The surface this antibody Fv covers is mostly helical, a patch of small and aliphatic side chains ringed by arginines, a lysine and a couple of acidic residues. It belongs to large ribosomal subunit protein bL28B of Streptomyces coelicolor.

Target sequence: MSAHCMLTGARPGFGNRISHSHRRTSRRFDPNIQTKRYWLPSENRHVRLRLSTKGIRTVDSIGVEAAVARIRARGVRI

Starting Fv: VH: QVQLVQSGAEVKKPGASVKVSCKASGYTFEDSFINWVRQAPGQGLEWMGEIIIDINLVYYDEKFQGRVTMTRDTSISTAYMELSRLRSDDTAVYYCARAPYGRYYSMDYWGQGTTVTVSS VL: DIQMTQSPSFLSASVGDRVTITCRASQSVLSYLAWYQQKPEKAPKRLIYKASNLQSGVPSRFSGSGSGTEFTLTISSLQPEDFATYYCQQNLGVSLTFGQGTKLEIK

Backbone model:
């Protein structure tokens, strides 16, 4: 359970605790992190990006080349 | 219909800070990037940074790193740029500009500009 | 940062002339390039996005071409209202850098 959006950065770091009155202790982990495959023309290869739903919107908006540049600027390997 | 309305002109002394606001209307604010661009008198355009509104993520030009802070308040569709430790060469017109989602994020609508004068 | 260099910095031309402005990037920006027009005391206005796409409402005498490291903005038949400063901007890198600008004067 180390799902992180590569574009937006680390998830909020915390240990989880159960609170049934709130039912949100384990909800700090975003179950909507997906691995999505993109064609990267500049490098003539596919890349796999782990992205939240909002991260996917951002990549699709700015384009994969600009998104990869930003992911790498954060120190994340692709 | 898209409008970006900026706060009024500011006169500041060296060492002070300035915070410029940019209120957006006519579109879904969260579906945009807000860029800040400045222009010193008689000079060209200088990109300062951007904020991705939906995810609250900022990227600053290296020249301004450590002095600039870009924020937003989605409840009032307003972006902010704060520049600290002002010096006389920060005298410029400061623009906000929208880059919409899905448009290869270049700046299609610009605010009217905010003149900031830094003088001793 | 990706450096953007425009040429010429200053251009004087007559109404009806074909005008070409060049923008060069220090490394490939693919087609991540836009062109802006700025008239005195006004905010810039986008003319071209994605290197060659004409912004809605911009006259068809404006066109953009190029990819990679070299781009051109062309005005096919210069009009009096085209007196302005023109900027290119790359938007591939993390910093979205502008060229230095090309000031166009009409004779």
């Amino acid at each position: 359970m180390s799902a992180h959006c590569m574009l937006t950065g680390a998830r909020p770091g915390f240990g989880n605790r159960i609170s049934h009155s709130h039912r949100r202790t384990s909800r700090r982990f975003d179950p909507n992190i997906q691995t999505k495959r993109y064609w990267l023309p500049s490098e003539n290869r596919h890349v796999r990006l782990r992205l939240s739903t909002k991260g996917i919107r951002t990549v699709d908006s700015i384009g994969v080349e600009a998104a990869v540049a930003r992911i790498r600027a954060r120190g994340v390997r692709i | 219909q898209v409008q970006l309305v900026q706060s009024g002109a500011e006169v500041k002394k060296p060492g002070a800070s300035v915070k410029v606001s940019c209120k957006a209307s006519g579109y879904t604010f969260e579906d945009s990037f807000i860029n800040w661009v400045r222009q010193a008198p008689g000079q060209g355009l200088e990109w300062m940074g951007e904020i991705i509104i939906d995810i609250n993520l900022v990227y600053y030009d290296e020249k301004f790193q450590g002095r600039v802070t870009m924020t937003r308040d989605t409840s009032i569709s307003t972006a902010y740029m704060e520049l600290s430790r002002l010096r006389s060469d920060d005298t410029a017109v400061y623009y906000c500009a929208r880059a919409p989602y899905g448009r290869y994020y270049s700046m299609d609508y610009w605010g009217q500009g905010t003149t900031v004068t830094v003088s001793s | 940062d990706i450096q953007m260099t425009q040429s010429p910095s200053f251009l004087s031309a007559s109404v009806g002339d074909r005008v070409t402005i060049t923008c060069r990037a220090s490394q490939s920006v693919l087609s991540y390039l836009a062109w802006y027009q700025q008239k005195p005391e006004k905010a810039p206005k986008r003319l071209i996005y994605k290197a060659s796409n004409l912004q809605s409402g911009v006259p068809s005498r404006f066109s953009g071409s190029g990819s990679g490291t070299e781009f051109t903005l062309t005005i096919s038949s210069l009009q009096p209202e085209d007196f302005a400063t023109y900027y290119c901007q790359q938007n591939l890198g993390v910093s979205l850098t502008f060229g230095q600008g090309t000031k166009l004067e009409i004779k």

Binder residues are marked heavy or light, and unmarked residues are the target's. Numbering is sequential along each chain and follows no antibody scheme. All the structures and mutational effects come from computation, and none from experiment.

In the starting model, heavy Asp31 and Asp54 form salt bridges with target Arg57, and heavy Asp54 also pairs with Lys54. Heavy Phe33 and Tyr105 lie against target Ile62, while Arg70 is held by heavy Glu50, heavy Tyr105 and the backbone of CDR-L3.

The first variant is heavy Ile55Met with light Asn91Ser, and the predicted verdict is an equivalent binder. In CDR-H2, the methionine keeps the isoleucine's contact with Lys54 and trades Thr8 for Gly55. The serine in CDR-L3, like the asparagine, only grazes the target. Small gains and losses nearby appear to cancel, and the start remains the running best.

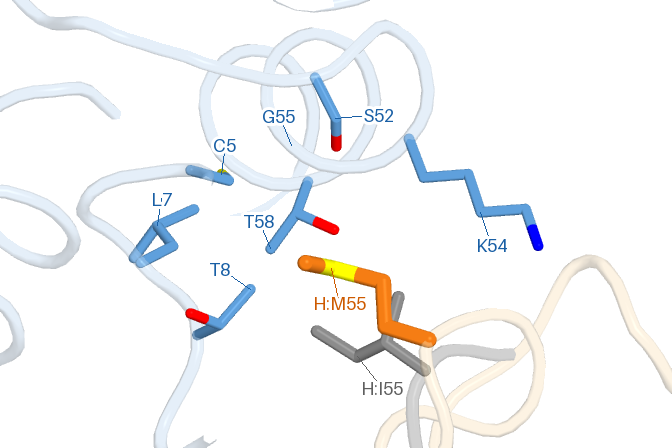
Heavy Ile55Met near target Thr8, Lys54 and Gly55, with the old side chain gray, the new one orange and the target's residues blue. The close-ups each come from a single predicted structure, whose polar contacts are dashed; the text follows the consensus of the predictions, so the two can differ.

Heavy Leu57Tyr/Tyr104Leu/Tyr105Trp is computed to be detrimental. The new tyrosine hydrogen bonds to the Thr8 backbone and reaches Ile18 and Ser19, and the leucine settles against Ile62. The tryptophan still covers Ile62 and Arg70 but lacks the hydrogen bond that heavy Tyr105 made to Arg70, a loss that may outweigh the added packing.

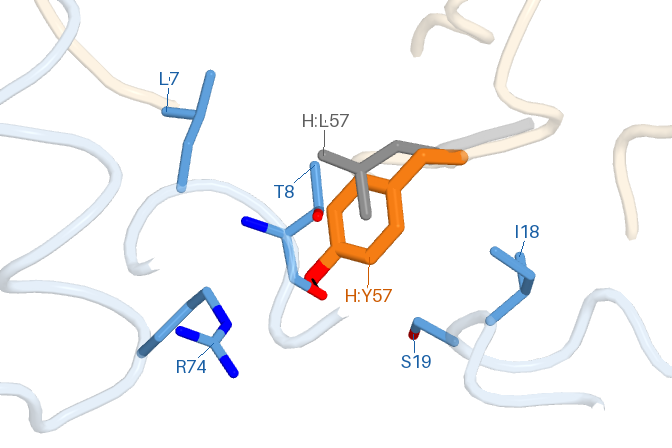
Heavy Leu57Tyr near target Thr8, Ile18 and Ser19, with the old binder laid onto the new pose.

Carrying heavy Tyr101His and light Val94Gln, the Fv is predicted to bind far more weakly than the running best. The tyrosine lay along Arg57 and Ser61 and hydrogen bonded to Thr58, while the valine rested on Arg70. The variant cannot be placed reliably on the target, so there are no new contacts to explain the drop.

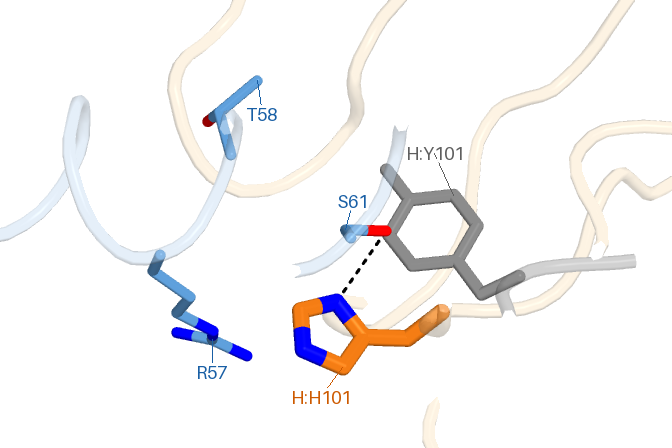
Heavy Tyr101His with target Arg57, Thr58 and Ser61.

For heavy Tyr101Phe/Gly102Ser, in CDR-H3, the prediction is an equivalent binder. Phenylalanine gives up the hydrogen bond to Thr58 but stays against Arg57 and Ser61, and serine keeps the glycine's backbone bond to Ser61. The ring seems to matter more than its hydroxyl.

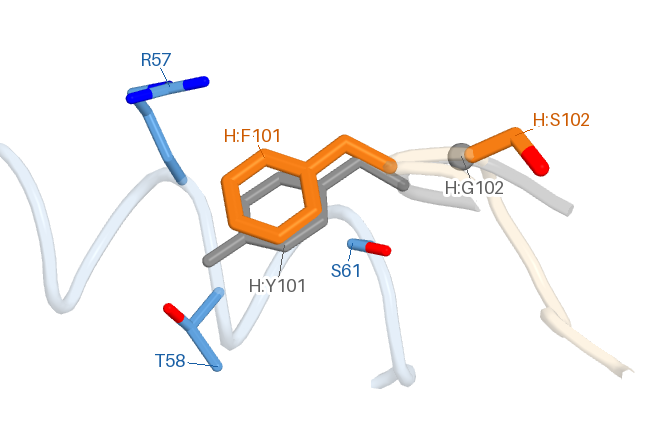
Heavy Tyr101Phe/Gly102Ser beside target Arg57, Thr58 and Ser61.

Heavy Asp31Gln/Asp54Trp with light Leu30Asn/Leu92Gln is modelled as detrimental. Removing the aspartates removes their salt bridges to Lys54 and Arg57, although the tryptophan leans on both. The polar replacements in the light chain give up the leucines' packing around Glu65 and Ala66, and the pose shifts. Either loss could be responsible.

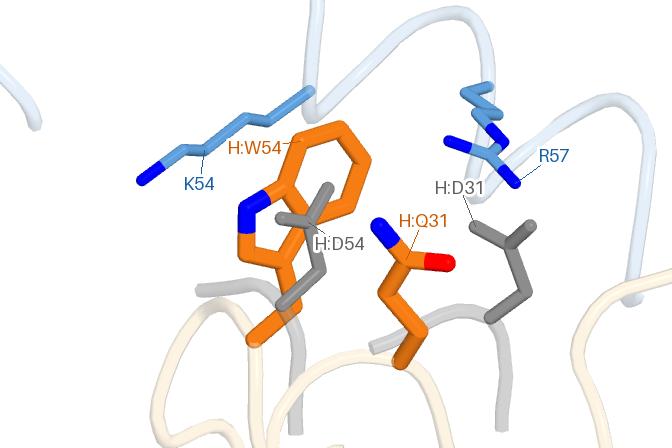
Heavy Asp31Gln/Asp54Trp with target Lys54 and Arg57.

With heavy Ile55Met and light Val94Ala, the Fv is expected to be a far stronger binder than the running best. The flexible, unbranched methionine leaves Thr8 and lies across Leu7, Lys54 and Gly55. Alongside it, heavy Asp54 gains a backbone hydrogen bond to Lys54, and heavy Leu57 closes onto Leu7 and Arg74. The alanine keeps the valine's contact with Arg70 using less bulk. Since the same methionine made no difference when paired with light Asn91Ser, the gain may depend on the alanine or on the combination. Both mutations are carried forward.

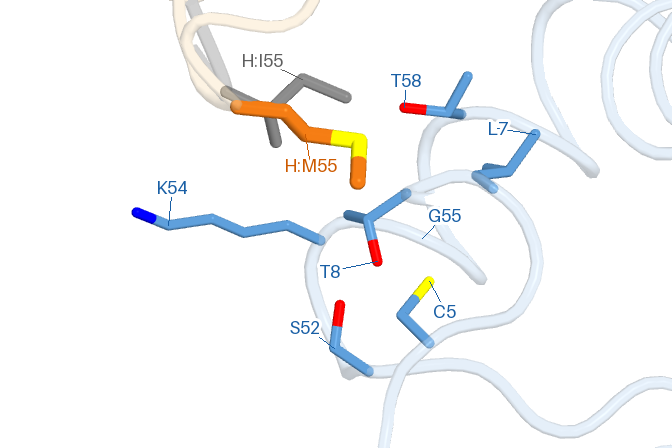
Heavy Ile55Met among target Leu7, Thr8, Lys54 and Gly55.

On this new running best, heavy Tyr101Phe/Tyr104His gives a predicted equivalent binder. Phenylalanine again preserves the packing against Arg57 and Ser61. The histidine lets go of Ile62 and merely brushes Ser61, so that contact of heavy Tyr104 looks dispensable here.

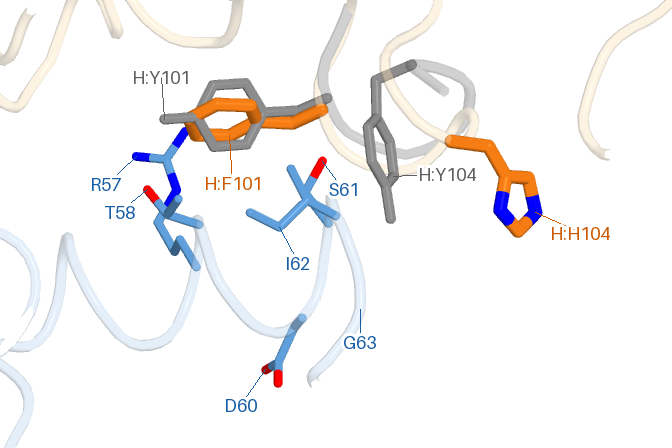
Heavy Tyr101Phe/Tyr104His near target Arg57, Ser61 and Ile62.

The computed verdict on heavy Met55Leu/Tyr101Phe/Arg103Gly/Tyr104His is strongly detrimental. Comparison with the preceding variant points to the leucine, the glycine or both. Leucine exchanges the methionine's Leu7 and Gly55 for Thr8 and Thr58, and CDR-H2 loses contacts with Arg74. Heavy Arg103 had no stable partner on the target, but a glycine there could loosen CDR-H3.

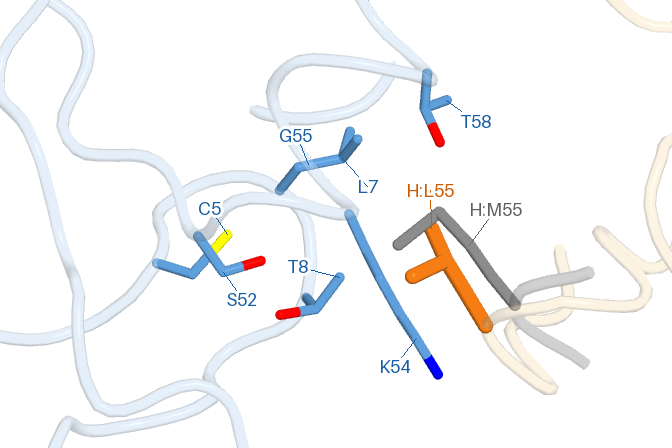
Heavy Met55Leu among target Leu7, Thr8, Lys54, Gly55 and Thr58.

Carrying heavy Val58Ile/Tyr101Phe, the Fv is predicted to bind more weakly than the running best. The phenylalanine packs as before and has been tolerated, so suspicion falls on the isoleucine. Heavy Val58 made a backbone hydrogen bond to Arg74, whereas the larger residue hardly reaches it, and heavy Leu57 comes off Arg74 too.

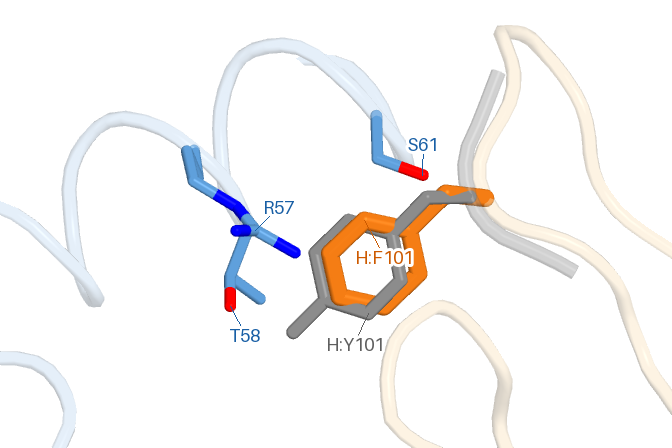
Heavy Tyr101Phe beside target Arg57, Thr58 and Ser61.

For heavy Leu57Lys/Tyr59Trp, the prediction is a severely impaired binder. The leucine spanned Leu7, Thr8 and Arg74, while the lysine holds only Thr8 and brings positive charge to an already basic surface. The tryptophan stays on Arg70 but loses both Arg74 and the tyrosine's hydrogen bond to the Leu7 backbone. Heavy Met55 also slips off Leu7 and Gly55, suggesting that this loop seats as a unit.

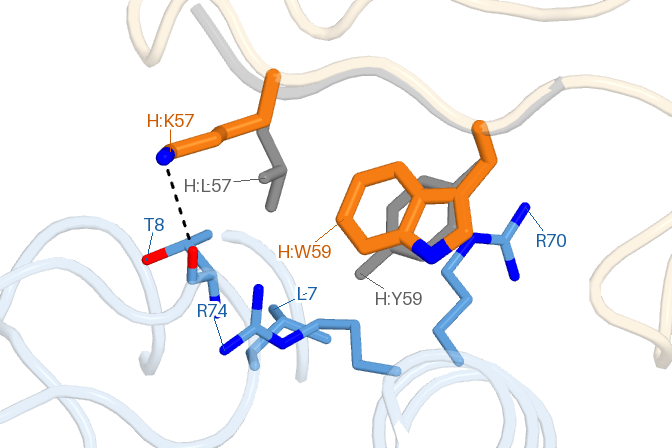
Heavy Leu57Lys/Tyr59Trp with target Leu7, Thr8, Arg70 and Arg74.

Heavy Met55Ile/Tyr101Phe/Tyr104His is computed to be detrimental. The two aromatic mutations were neutral together on this same background, which singles out the return to isoleucine. It falls back onto Thr8 and Lys54, and heavy Leu57 and Val58 lose their hold on target Arg74. As with leucine, a branched side chain seems to seat the loop less well than methionine does.

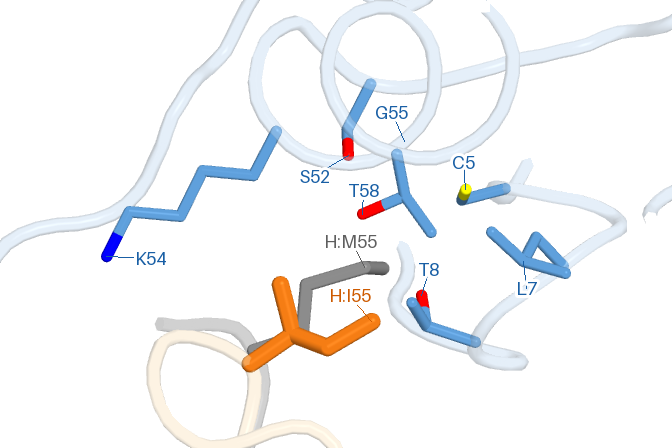
Heavy Met55Ile among target Leu7, Thr8, Lys54 and Gly55.

With heavy Tyr104Ile and light Leu30Lys, the Fv is expected to be a far weaker binder than the running best. The tyrosine lay against Ile62 and the leucine against Glu65. A lysine might seem a natural partner for that glutamate, but no trustworthy complex emerges, and the contacts cannot tell us which mutation does the damage.

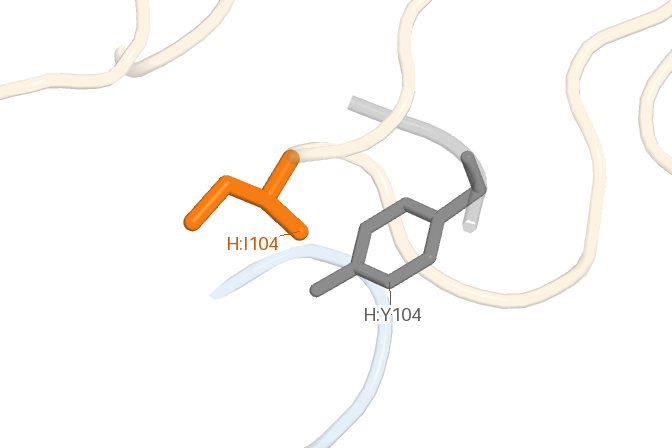
Heavy Tyr104Ile, with the old binder laid onto the new pose and no target residue close enough to be drawn.

Heavy Tyr101Phe with light Ser52Thr/Asn91Ser yields, by prediction, a slightly improved binder. The ring stays on Arg57 and Ser61, light position 52 in CDR-L2 makes no lasting contact with either side chain, and light position 91 still only skims Ala66 and Arg70. The contacts do not explain this small gain. All three mutations pass into the running best.

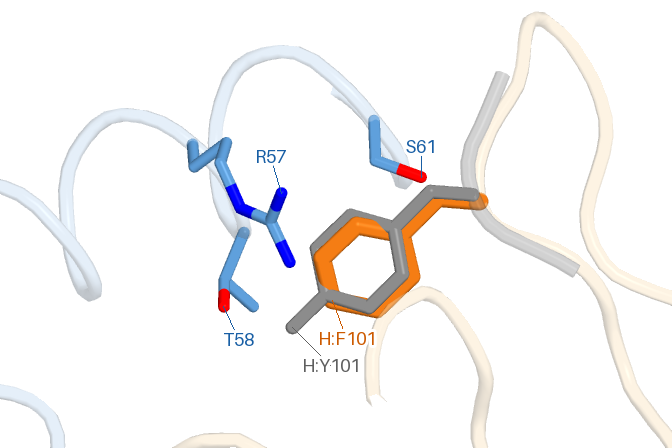
Heavy Tyr101Phe with target Arg57, Thr58 and Ser61.

Heavy Glu30Thr/Gly102Asn with light Gly93Ala/Leu96Met is modelled as inconsequential. The asparagine retains the backbone bond to Ser61, and the alanine makes a backbone bond to Arg70 where glycine only came close. The threonine and methionine remain at the fringes of Arg57 and Arg70, respectively. Extra hydrogen bonds in a model need not add up to a better design.

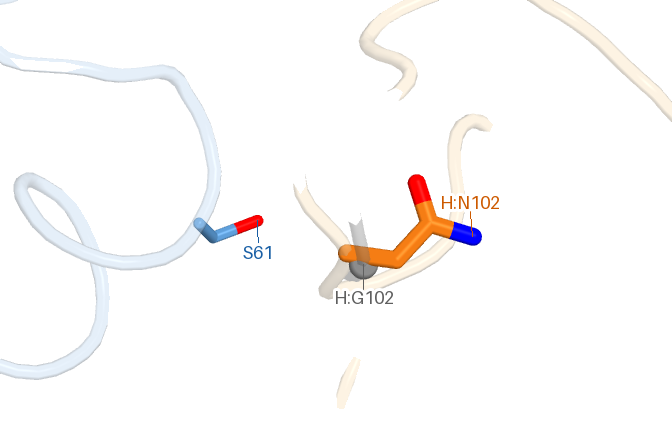
Heavy Gly102Asn beside target Ser61.

Carrying heavy Glu30Thr/Gly102Asn/Tyr104His and light Gly93Ala, the Fv is predicted to bind more weakly than the running best. The threonine gains a backbone bond to Arg57 and the asparagine keeps the one to Ser61, but the alanine makes none to Arg70. Heavy Arg72 also comes near target Arg24, a plausible source of repulsion. The histidine is peripheral and was tolerated earlier, so it cannot simply take the blame.

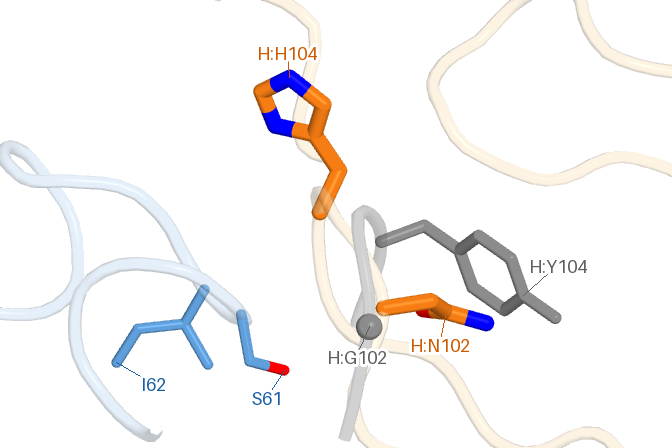
Heavy Gly102Asn/Tyr104His near target Ser61 and Ile62, with the old binder laid onto the new pose.

For heavy Glu30Trp/Asp31Glu/Asp54Gln with light Tyr32His, the predicted verdict is a greatly impaired binder. The tryptophan finds little to touch, and the new glutamate preserves its salt bridge to Arg57. The neutral glutamine, however, loses the other bridge to Arg57 and the backbone bond to Lys54. In CDR-L1, histidine gives up the tyrosine's hydrogen bond to the Ile62 backbone and its packing against Ile62 and Ala66. These last two mutations are the likeliest causes.

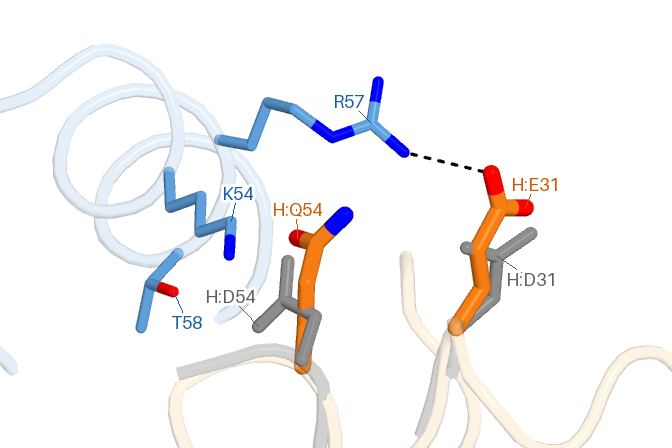
Heavy Asp31Glu/Asp54Gln with target Lys54, Arg57 and Thr58.

Heavy Glu30Thr with light Gly93Ala/Leu96Met is computed to be inconsequential. The alanine gains the backbone bond to Arg70, while the threonine and methionine are as marginal as the residues they replace. CDR-H2 picks up contacts with Asn16 and Arg17 as heavy Leu57 leaves Thr8, apparently an even exchange.

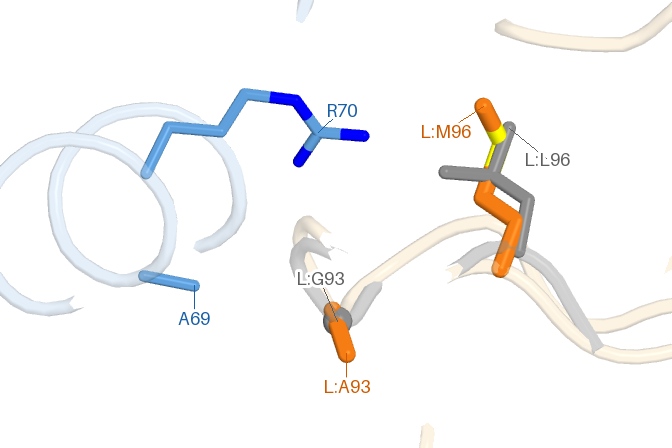
Light Gly93Ala/Leu96Met near target Ala69 and Arg70, with the old binder laid onto the new pose.

With heavy Val58Ile/Gly102Ser, the Fv is expected to be a weaker binder than the running best. The serine keeps the backbone bond to Ser61, as it did in an earlier, neutral variant. The isoleucine again loses the backbone bond to Arg74, and heavy Leu57 again leaves that arginine. The repetition suggests that even one extra carbon here disturbs CDR-H2.

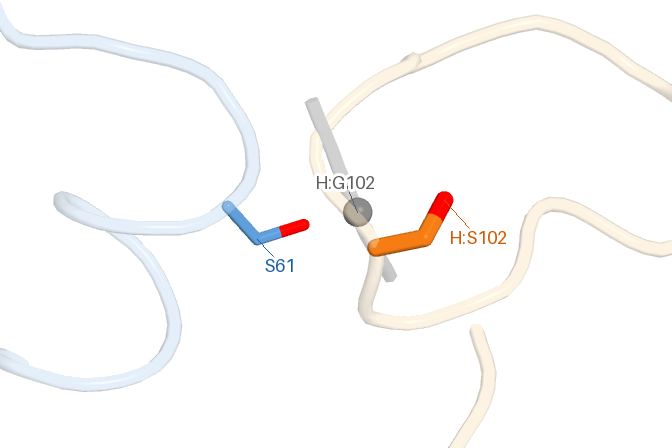
Heavy Gly102Ser beside target Ser61.

For heavy Ala99Ile/Gly102Asn with light Gly93Ala/Leu96Met, the prediction is an improved binder, and it becomes the running best. The asparagine now only brushes Ser61, whose backbone pairs with that of heavy Arg103. Light Ala93 and heavy Tyr105 gain hydrogen bonds to Arg70, with light Met96 still at its edge. Heavy position 99 has no stable target contact before or after, yet the other three mutations were neutral when accompanied by heavy Glu30Thr. The isoleucine may therefore help indirectly by bracing the base of CDR-H3, though no variant tests it alone.

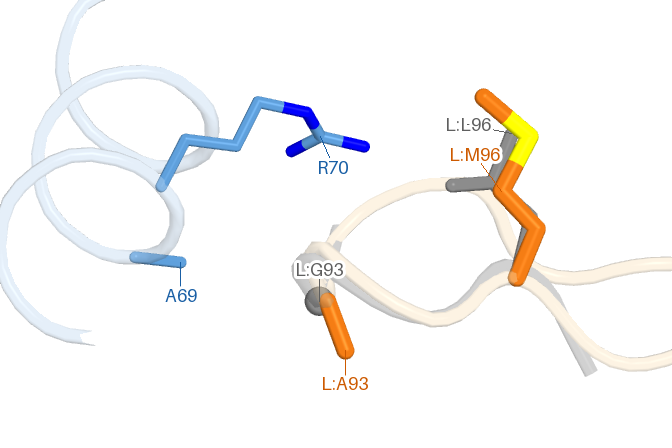
Light Gly93Ala/Leu96Met with target Ala69 and Arg70.

This is the best design overall, predicted to be far better than the start. It carries heavy Ile55Met/Ala99Ile/Tyr101Phe/Gly102Asn and light Ser52Thr/Asn91Ser/Gly93Ala/Val94Ala/Leu96Met.

Final Fv: VH: QVQLVQSGAEVKKPGASVKVSCKASGYTFEDSFINWVRQAPGQGLEWMGEIIIDMNLVYYDEKFQGRVTMTRDTSISTAYMELSRLRSDDTAVYYCARIPFNRYYSMDYWGQGTTVTVSS VL: DIQMTQSPSFLSASVGDRVTITCRASQSVLSYLAWYQQKPEKAPKRLIYKATNLQSGVPSRFSGSGSGTEFTLTISSLQPEDFATYYCQQSLAASMTFGQGTKLEIK

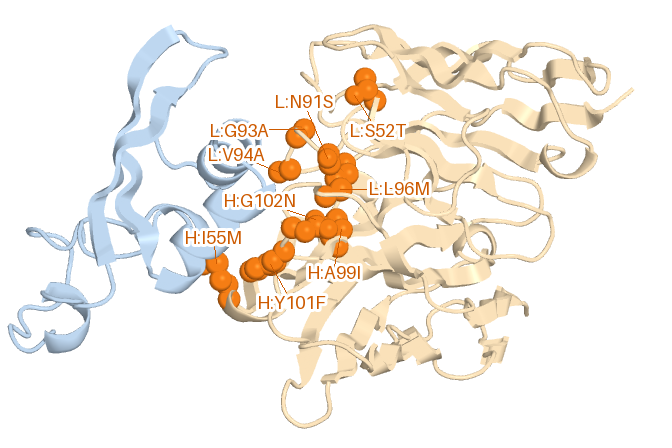
The whole final complex, with the target pale blue, the binder pale orange and the side chains that differ from the start as orange spheres.

Against this target, the predictions favor carboxylates facing the basic residues: heavy Asp31 and Asp54 at target Arg57 and Lys54, and heavy Glu50 at Arg70. They also favor a closely seated CDR-H2, with unbranched heavy Met55 over Leu7 and Gly55, and heavy Leu57, Val58 and Tyr59 spanning target Leu7 and Arg74.

The helical face is best covered by aromatic rings. Heavy Phe33, heavy Tyr105 and light Tyr32 surround Ile62, and either phenylalanine or tyrosine serves at heavy position 101. Light Leu30 and Leu92 supply nonpolar packing at target Glu65, while small residues at light positions 91, 93 and 94 suit a CDR-L3 that holds Arg70 mainly through its backbone.

The predictions disfavor a branched residue in place of heavy Met55 and extra bulk at heavy position 58. Evidence from combined mutations also argues against neutralizing heavy Asp54, putting lysine at heavy position 57 or light position 30, replacing heavy Tyr59 or Tyr105 with tryptophan, and placing histidine at heavy position 101 or light position 32.